Student: The target is a fimbrial protein from Salmonella enterica.

Target sequence: MANVTANTCAITGLDEVVQFPNFTRQQVKAAGHDDKIIGSGITHTFNVSGCPTTTTEMTMQLDYTQAAAPSNKPVPALTGAGKGVALWLYKTATGANYFMSGDKVTYTVTNGAASSLIRIDPYGWFPNGDSDIAAGSYSTTLNLTFDFT

Starting minibinder: SSEEEYLNELFYLFLFSEDPKEREEAEKELVKEYKKKPSPQFRGLLEAAREERRKEAAEEGEEVGEEEEEEIEEEAEDPDYYYIYVFIKKRRQ

Predicted starting complex, target first:
């Protein structure tokens, strides 16, 4: 569903739910603490179209509540009954360049269009061993702001 | 399928509608649909969505839990599975 902004550009990818494949406890444990759960990453794409011809730049800002641990990592706080998985947020589809809360990325708008993304990689995160692994539901919210100039 | 499309529309309204009445009505319909055809995936997403709504209400200074949520019966749980959701939201002004 496309969202319309006050700047008349249309944006897809907002107001959506990203659902990960259902991991098992065994997969989380096998990945290891502070390691990626292999093959589980999702690249969520935003597509912008219909911008006025005078619009040349798009800035995407990402905001979220950061987890208390790990510190200084691009990991949002998770809500729910599960334990042992953390989500790393990246600026590139290959899982590079931390997307910290408050970060902005700027894109060129060409012929009224632009694309951007957030890469989300689940990691095993159980610093006290198996007592930090508990299956169940997790959720978090990523807040996006788009500015056009 | 039309059933899947209907459920997706209800989740969209519950999670992202700016109208509290639409959100409340969508949640009631989701509970009705869950009772008709329970599944762990449906239960997981519904519970995650409820948690997200409670979190957002608290951040906005709204009173949480003034009306009791209608309980959904526990579906046969698979204790080995994670159900992980990321809500991608336009930031409110």
């Amino acid at each position: 569903m496309a969202n319309v902004t006050a700047n008349t550009c249309a944006i897809t990818g907002l107001d959506e739910v990203v659902q990960f494949p259902n991991f098992t406890r065994q997969q989380v444990k096998a990945a290891g603490h502070d390691d990626k759960i292999i093959g589980s990453g999702i690249t969520h794409t935003f597509n912008v179209s219909g911008c006025p011809t005078t619009t040349t730049e798009m800035t995407m800002q990402l905001d979220y509540t950061q987890a208390a641990a790990p510190s200084n990592k691009p990991v949002p706080a998770l809500t729910g009954a599960g334990k042992g998985v953390a989500l790393w947020l990246y600026k590139t589809a290959t899982g590079a360049n931390y997307f910290m809360s408050g970060d902005k990325v700027t894109y060129t708008v060409t012929n009224g269009a632009a694309s951007s993304l957030i890469r989300i990689d689940p990691y095993g995160w159980f610093p006290n061993g198996d007592s930090d692994i508990a299956a169940g539901s997790y959720s978090t919210t990523l807040n996006l702001t788009f500015d056009f100039t | 399928s039309s059933e899947e499309e209907y459920l997706n529309e209800l989740f969209y309204l519950f999670l992202f509608s700016e109208d509290p009445k639409e959100r409340e009505e969508a949640e009631k319909e989701l509970v009705k649909e869950y009772k008709k055809k329970p599944s762990p995936q449906f239960r997981g997403l519904l519970e995650a969505a409820r948690e997200e709504r409670r979190k957002e209400a608290a951040e906005e200074g709204e009173e949480v839990g003034e009306e009791e949520e209608e309980e959904i019966e526990e579906e046969a749980e698979d204790p080995d599975y994670y159900y992980i959701y990321v809500f991608i939201k336009k930031r409110r002004q």

All structures and outcomes here come from a prediction model, and real binding may differ.

What happens to the binder with phenylalanine in place of Leu15, leucine in place of Tyr81, methionine in place of Ile84 and glutamine in place of Phe87?

Tutor: That is a large predicted loss, and the binder can no longer be placed reliably. Its Tyr81, Ile84 and Phe87 lie in a strand that pairs with the target's backbone, with Ile84 among hydrophobic target residues such as Phe20, Phe23 and Leu87. Disturbing that strand may be responsible, but no single swap can be blamed.

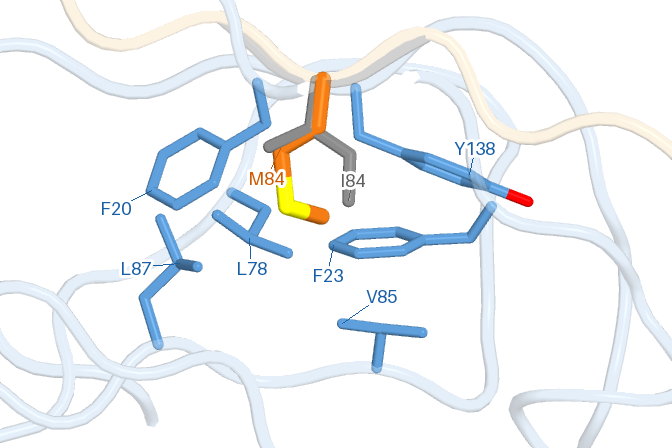
Methionine in place of Ile84 near target Phe20, Phe23 and Tyr138, with the old side chain gray, the new one orange and target residues blue. Throughout, dashed lines are the polar contacts of just the one model drawn; some don't hold up in repeat predictions, and the text doesn't count them.

Student: What about glutamate in place of Leu45, arginine in place of Glu52, aspartate in place of Pro79 and isoleucine in place of Tyr83?

Tutor: It ranks lower than the start. Binder position 52 loses its hydrogen bond to target Thr141. Ile83 keeps the backbone pairing but lacks the tyrosine's contact with target Asn22 and Ser137, and binder Phe16 also loses its hold. Any of these could contribute.

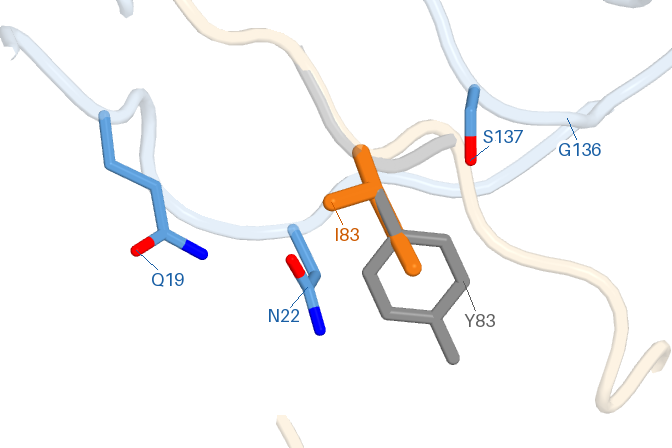
Isoleucine in place of Tyr83 near target Asn22 and Ser137.

Student: And threonine in place of Gln41, tryptophan in place of Pro79, glutamine in place of Tyr82 and asparagine in place of Ile88?

Tutor: Predicted binding is far weaker, with no dependable arrangement of the complex. Binder Tyr82 normally nestles among target Phe23, Val28 and Tyr138, and binder Ile88 against target Val18, Phe46 and Leu142. Polar amides plausibly suit these greasy sites poorly, though the swaps are not separated.

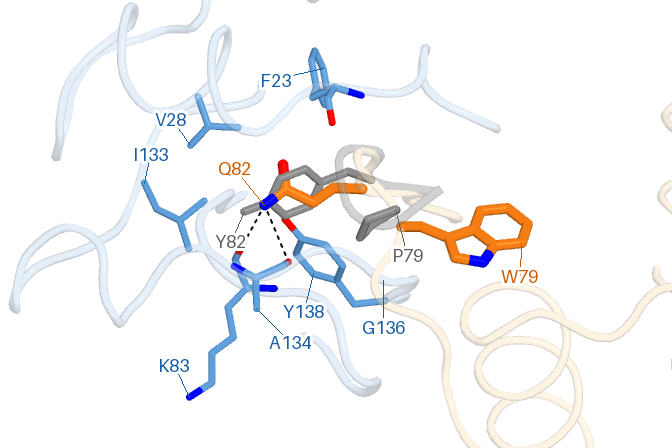
Glutamine in place of Tyr82 and tryptophan in place of Pro79, with target Phe23, Val28 and Tyr138.

Student: How about tyrosine in place of Glu9 and lysine in place of Tyr81?

Tutor: The pair is predicted to be beneficial and becomes the running best. Binder position 9 makes no lasting target contact either way. Lys81 keeps the backbone bond to target Gly136 and the contact with target Asn22, but leaves target Thr24. Binder Tyr82 gains a hydrogen bond to that same asparagine. Which swap helps is unclear.

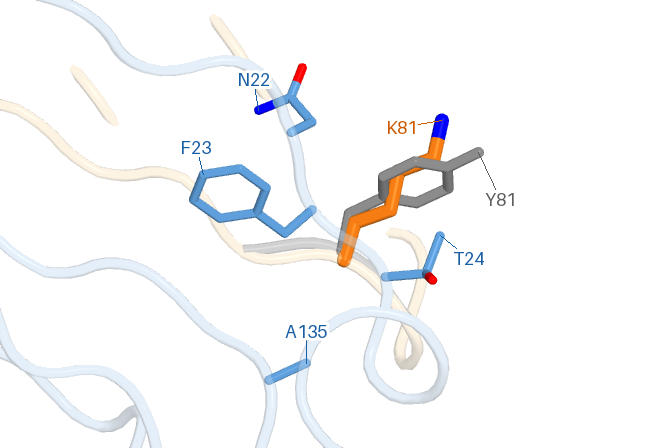
Lysine in place of Tyr81 near target Asn22 and Thr24.

Student: What does threonine in place of Ile84 do?

Tutor: It is expected to enhance affinity, and joins the running best. Binder Thr84 gives up contact with target Phe23 and Val85, but still meets target Phe20 and Leu87 and adds a hydrogen bond to target Tyr138. Threonine is branched like isoleucine and suits a strand, and its hydroxyl probably pays by finding a partner in this largely hydrophobic site.

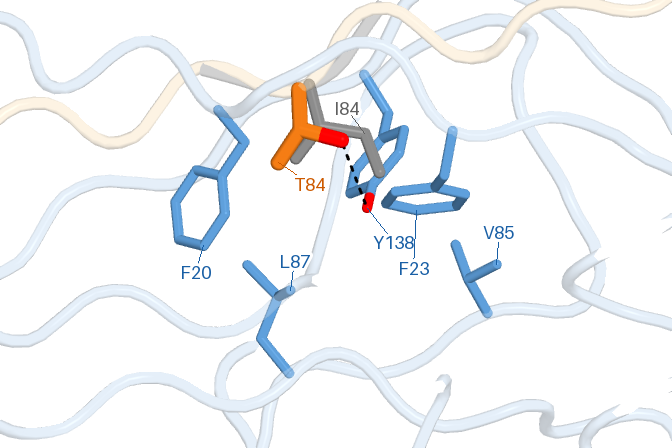
Threonine in place of Ile84 among target Phe20, Leu87 and Tyr138.

Student: Now glutamate in place of Gln41, phenylalanine in place of Tyr85, alanine in place of Lys90 and lysine in place of Arg91?

Tutor: This ranks higher, so all four pass into the running best. Binder Glu41 retains a hydrogen bond to target Asn22 but leaves target Gln19. Phe85 and Ala90 in the binder keep their predecessors' contacts. Its Lys91 lacks the arginine's salt bridge to target Asp63 and rests against target Asn143. These contacts don't explain the gain.

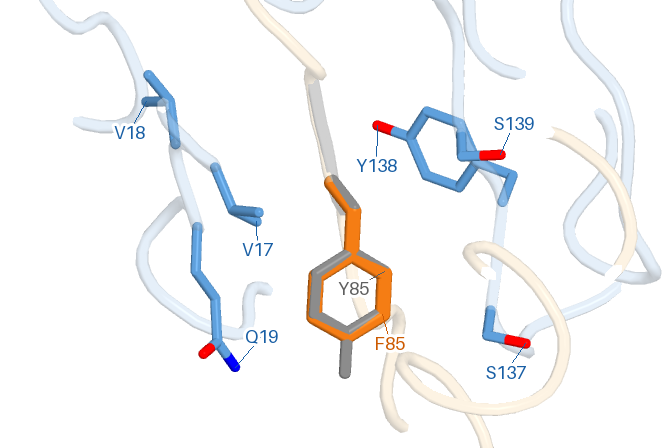
Phenylalanine in place of Tyr85 near target Gln19 and Ser139.

Student: What if tyrosine goes back in place of Phe85?

Tutor: That is expected to reduce affinity. Either ring lies against target Gln19, with the same backbone bonds to target Tyr138 and Thr140. Perhaps the hydroxyl sheds water without finding a partner. The reversal suggests that binder Phe85 contributes to the previous gain.

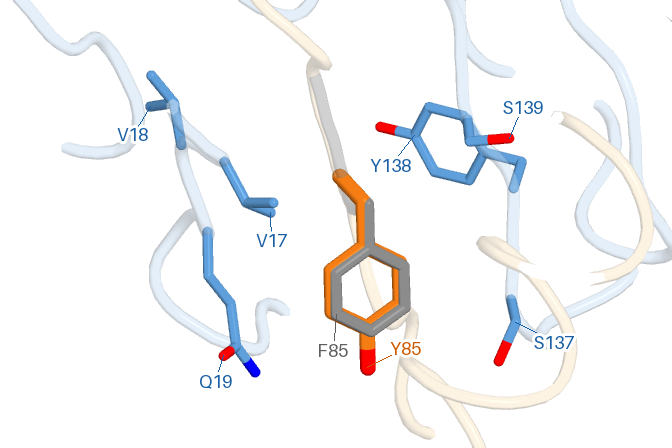
Tyrosine in place of Phe85 near target Val17 and Gln19.

Student: And glycine in place of Tyr82?

Tutor: The predicted loss is large. The binder's tyrosine fills a pocket lined by target Phe23, Val28, Val85 and Tyr138, and hydrogen-bonds to the backbone of target Lys83 and Ala134. Glycine still pairs with target Phe23 but leaves the pocket empty, so backbone bonding alone seems insufficient.

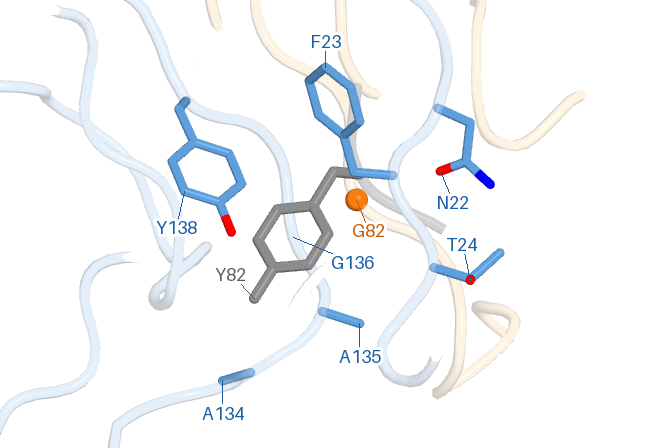
Glycine in place of Tyr82 near target Phe23, Ala134 and Tyr138.

Student: What about isoleucine in place of Leu7?

Tutor: It is predicted to be neutral and is not kept. Neither side chain, in the binder's first helix, steadily touches the target.

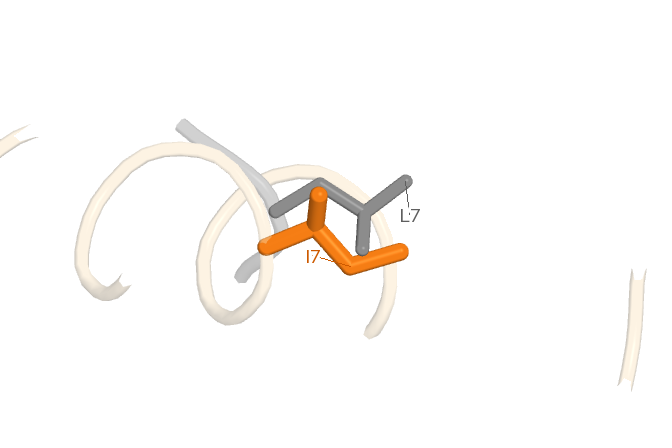
Isoleucine in place of Leu7, with no target residue close enough to draw.

Student: How does proline in place of Gly65 fare, with tyrosine in place of Phe85?

Tutor: Predicted binding is weaker. Binder position 65 is in a loop with no stable target contact. Tyr85 adds contact with target Val17, while binder Glu41 loses its bond to target Asn22. The tyrosine alone could account for the drop.

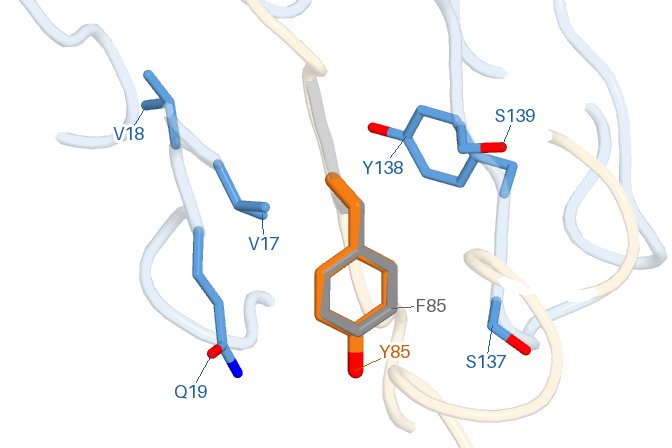
Tyrosine in place of Phe85 beside target Val17 and Gln19.

Student: And glutamate in place of Tyr82?

Tutor: That is predicted to be strongly deleterious. Binder Glu82 hydrogen-bonds to target Tyr138, but most of the pocket contacts vanish, as does binder Thr84's bond to that tyrosine. A carboxylate is probably a poor substitute for a ring in such nonpolar surroundings.

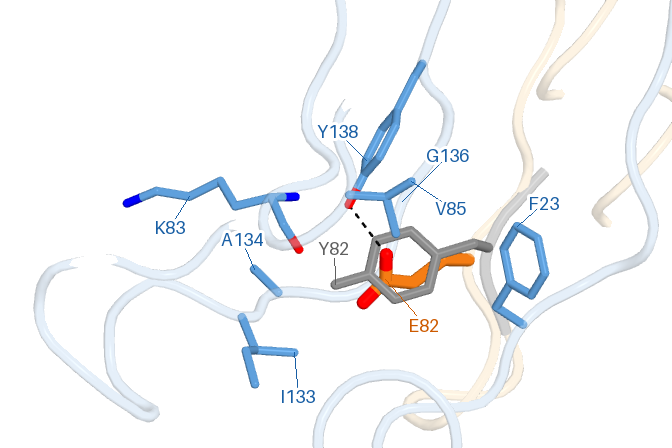
Glutamate in place of Tyr82 near target Phe23 and Tyr138.

Student: What of isoleucine in place of Leu45, glycine in place of Glu52, arginine in place of Lys89 and glutamate in place of Arg92?

Tutor: The design ranks far lower. Binder Arg89 preserves the lysine's contacts and Ile45 settles against target Val17, but Gly52 loses the hydrogen bond to target Thr141, and glycine may loosen its helix. Binder Glu92 no longer grazes target Asp15, which could repel it, and Phe16 loses part of its hold. The blame can't be divided.

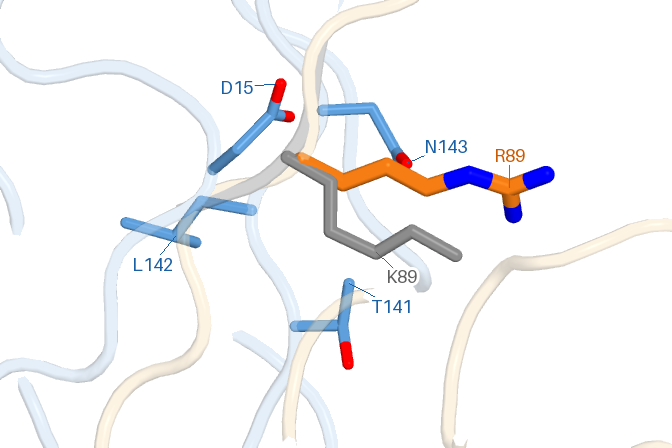
Arginine in place of Lys89 near target Thr141 and Asn143.

Student: Valine in place of Glu47, with tyrosine in place of Phe85?

Tutor: That is a predicted loss. Binder position 47 has no persistent target contact, and position 85 keeps the same partners. The result matches that of the tyrosine alone.

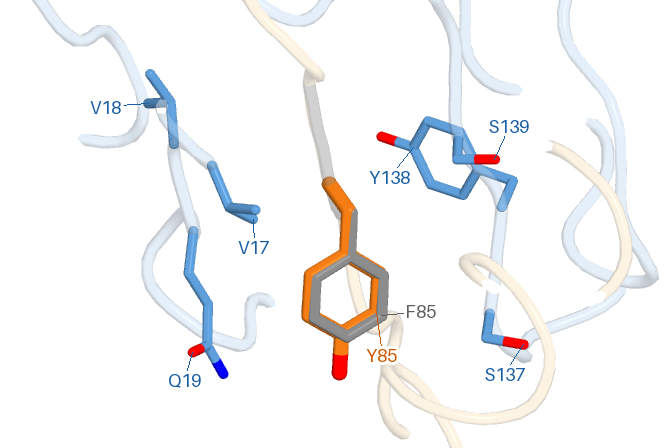
Tyrosine in place of Phe85 near target Gln19 and Tyr138.

Student: What about tyrosine in place of Phe14 and lysine in place of Pro20?

Tutor: Expected affinity is about unchanged, and the running best stands. Both positions are in binder helices, and neither engages the target before or after.

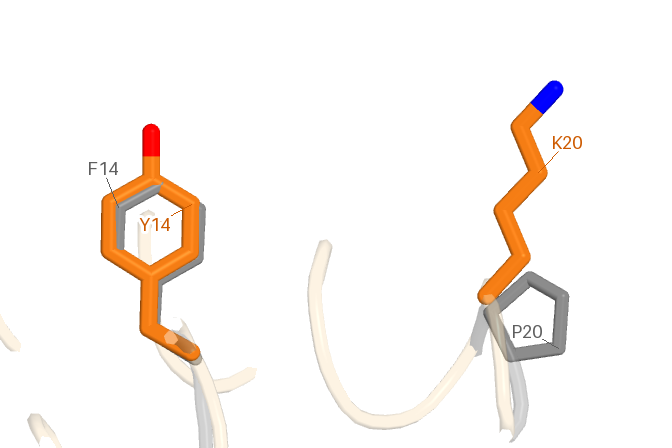
Tyrosine in place of Phe14 and lysine in place of Pro20, with no target residue near enough to show.

Student: And asparagine in place of Gly44, with tyrosine in place of Phe85?

Tutor: Together they are predicted to be neutral, so neither is kept. Binder Asn44 rests against target Ser137, which the glycine only brushes, though binder Glu41 loses its bond to target Asn22. Since Tyr85 alone ranks lower, the asparagine may be compensating.

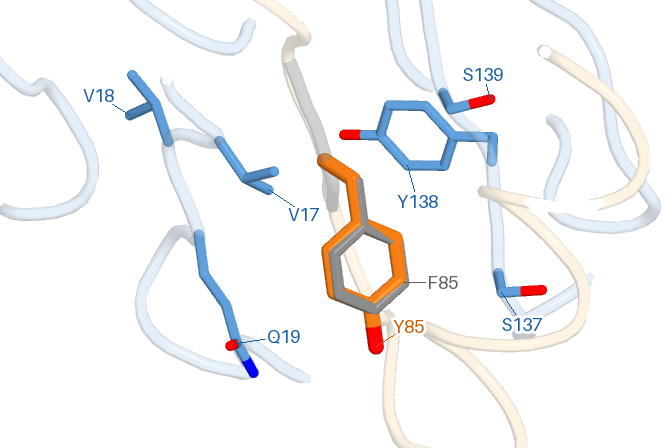
Tyrosine in place of Phe85 near target Gln19 and Ser137.

Student: What does tyrosine in place of Val86 do?

Tutor: It is expected to reduce affinity sharply. The binder's valine fits among target Phe20, Ile120, Thr140 and Leu142. Tyrosine reaches target Val18 but loses the last two, and binder Ile88 loses its own packing against target Val18. The ring is probably too bulky here.

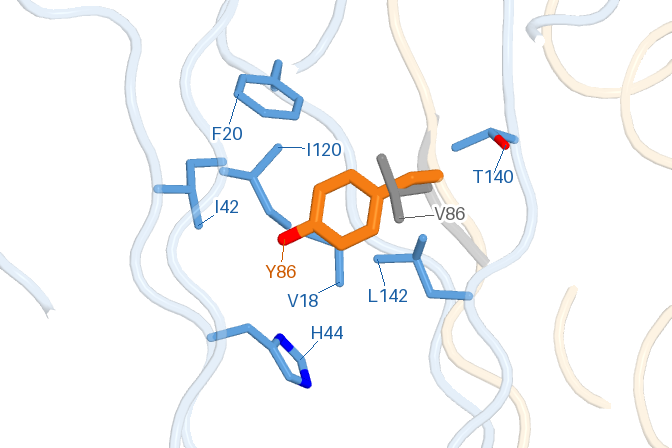
Tyrosine in place of Val86 among target Phe20, Ile120 and Leu142.

Student: And lysine in place of Tyr82?

Tutor: Predicted binding is much weaker. Binder Lys82 still touches target Phe23, Val28 and Tyr138, and even keeps the bonds to the backbone of target Lys83 and Ala134. Other pocket contacts disappear, however, along with binder Thr84's bond to target Tyr138. A flexible, charged chain apparently cannot fill the space as the ring does.

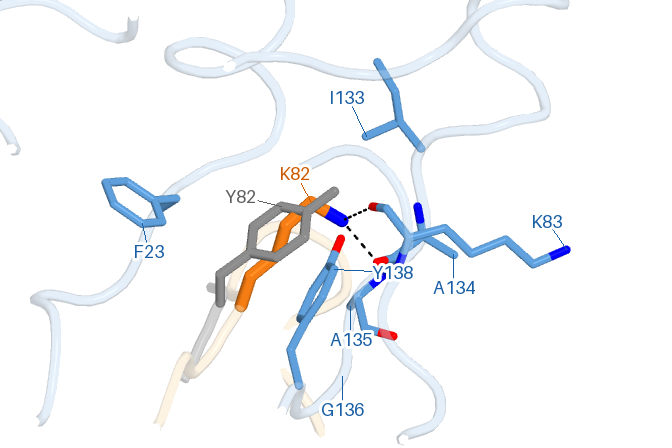
Lysine in place of Tyr82 near target Phe23, Lys83 and Ala134.

Student: How about proline in place of Ala76, with tyrosine in place of Phe85?

Tutor: It ranks lower. Binder position 76, in a loop, has no steady target partner. Tyr85 keeps the phenylalanine's contacts, while binder Glu41 loses its bond to target Asn22. The proline shows no sign of offsetting the tyrosine.

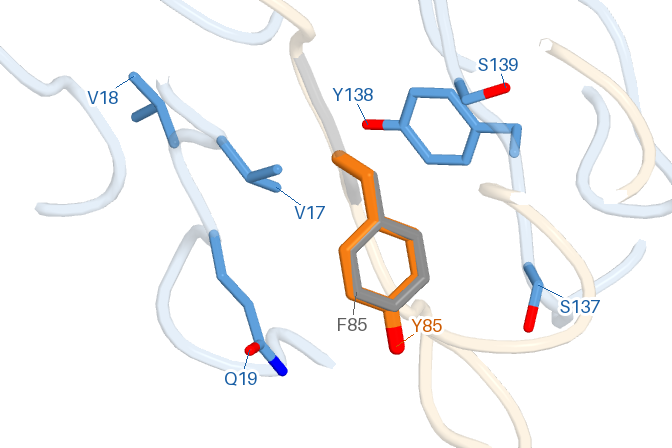
Tyrosine in place of Phe85 near target Gln19 and Ser139.

Student: Which design is best overall?

Tutor: The one carrying Tyr9, Glu41, Lys81, Thr84, Phe85, Ala90 and Lys91. It ranks far higher than the start, and its interface is predicted with confidence.

Its sequence: SSEEEYLNYLFYLFLFSEDPKEREEAEKELVKEYKKKPSPEFRGLLEAAREERRKEAAEEGEEVGEEEEEEIEEEAEDPDKYYTFVFIKAKRQ

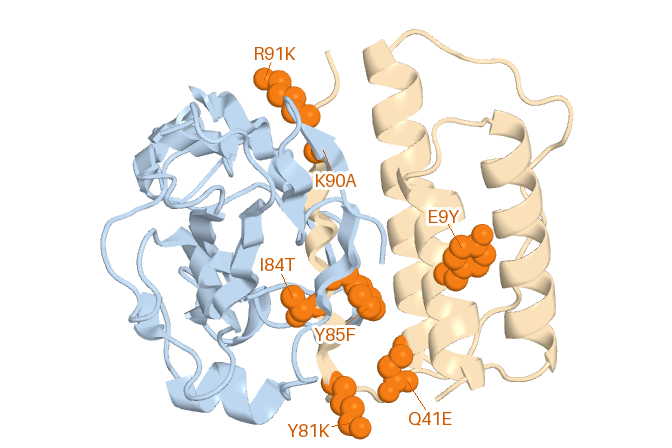
The whole final complex, with the target pale blue, the binder pale orange and side chains that differ from the start as orange spheres.

Student: So what does this target want from a binder?

Tutor: The predictions favor a strand, around binder positions 81 to 90, that pairs its backbone with target segments 15 to 23 and 136 to 144. On that strand they favor tyrosine at 82 to fill the pocket and bond to its backbone, threonine at 84 to reach target Tyr138, phenylalanine over tyrosine at 85, and compact, hydrophobic valine at 86.

Binder Tyr83, Phe87 and Ile88, with Phe16 and Glu52 from the helices, also carry the modelled interface and look worth keeping, though none is changed alone. The predictions disfavor glycine or a charged side chain at 82 and a bulky ring at 86, and swaps confined to positions away from the target offer little.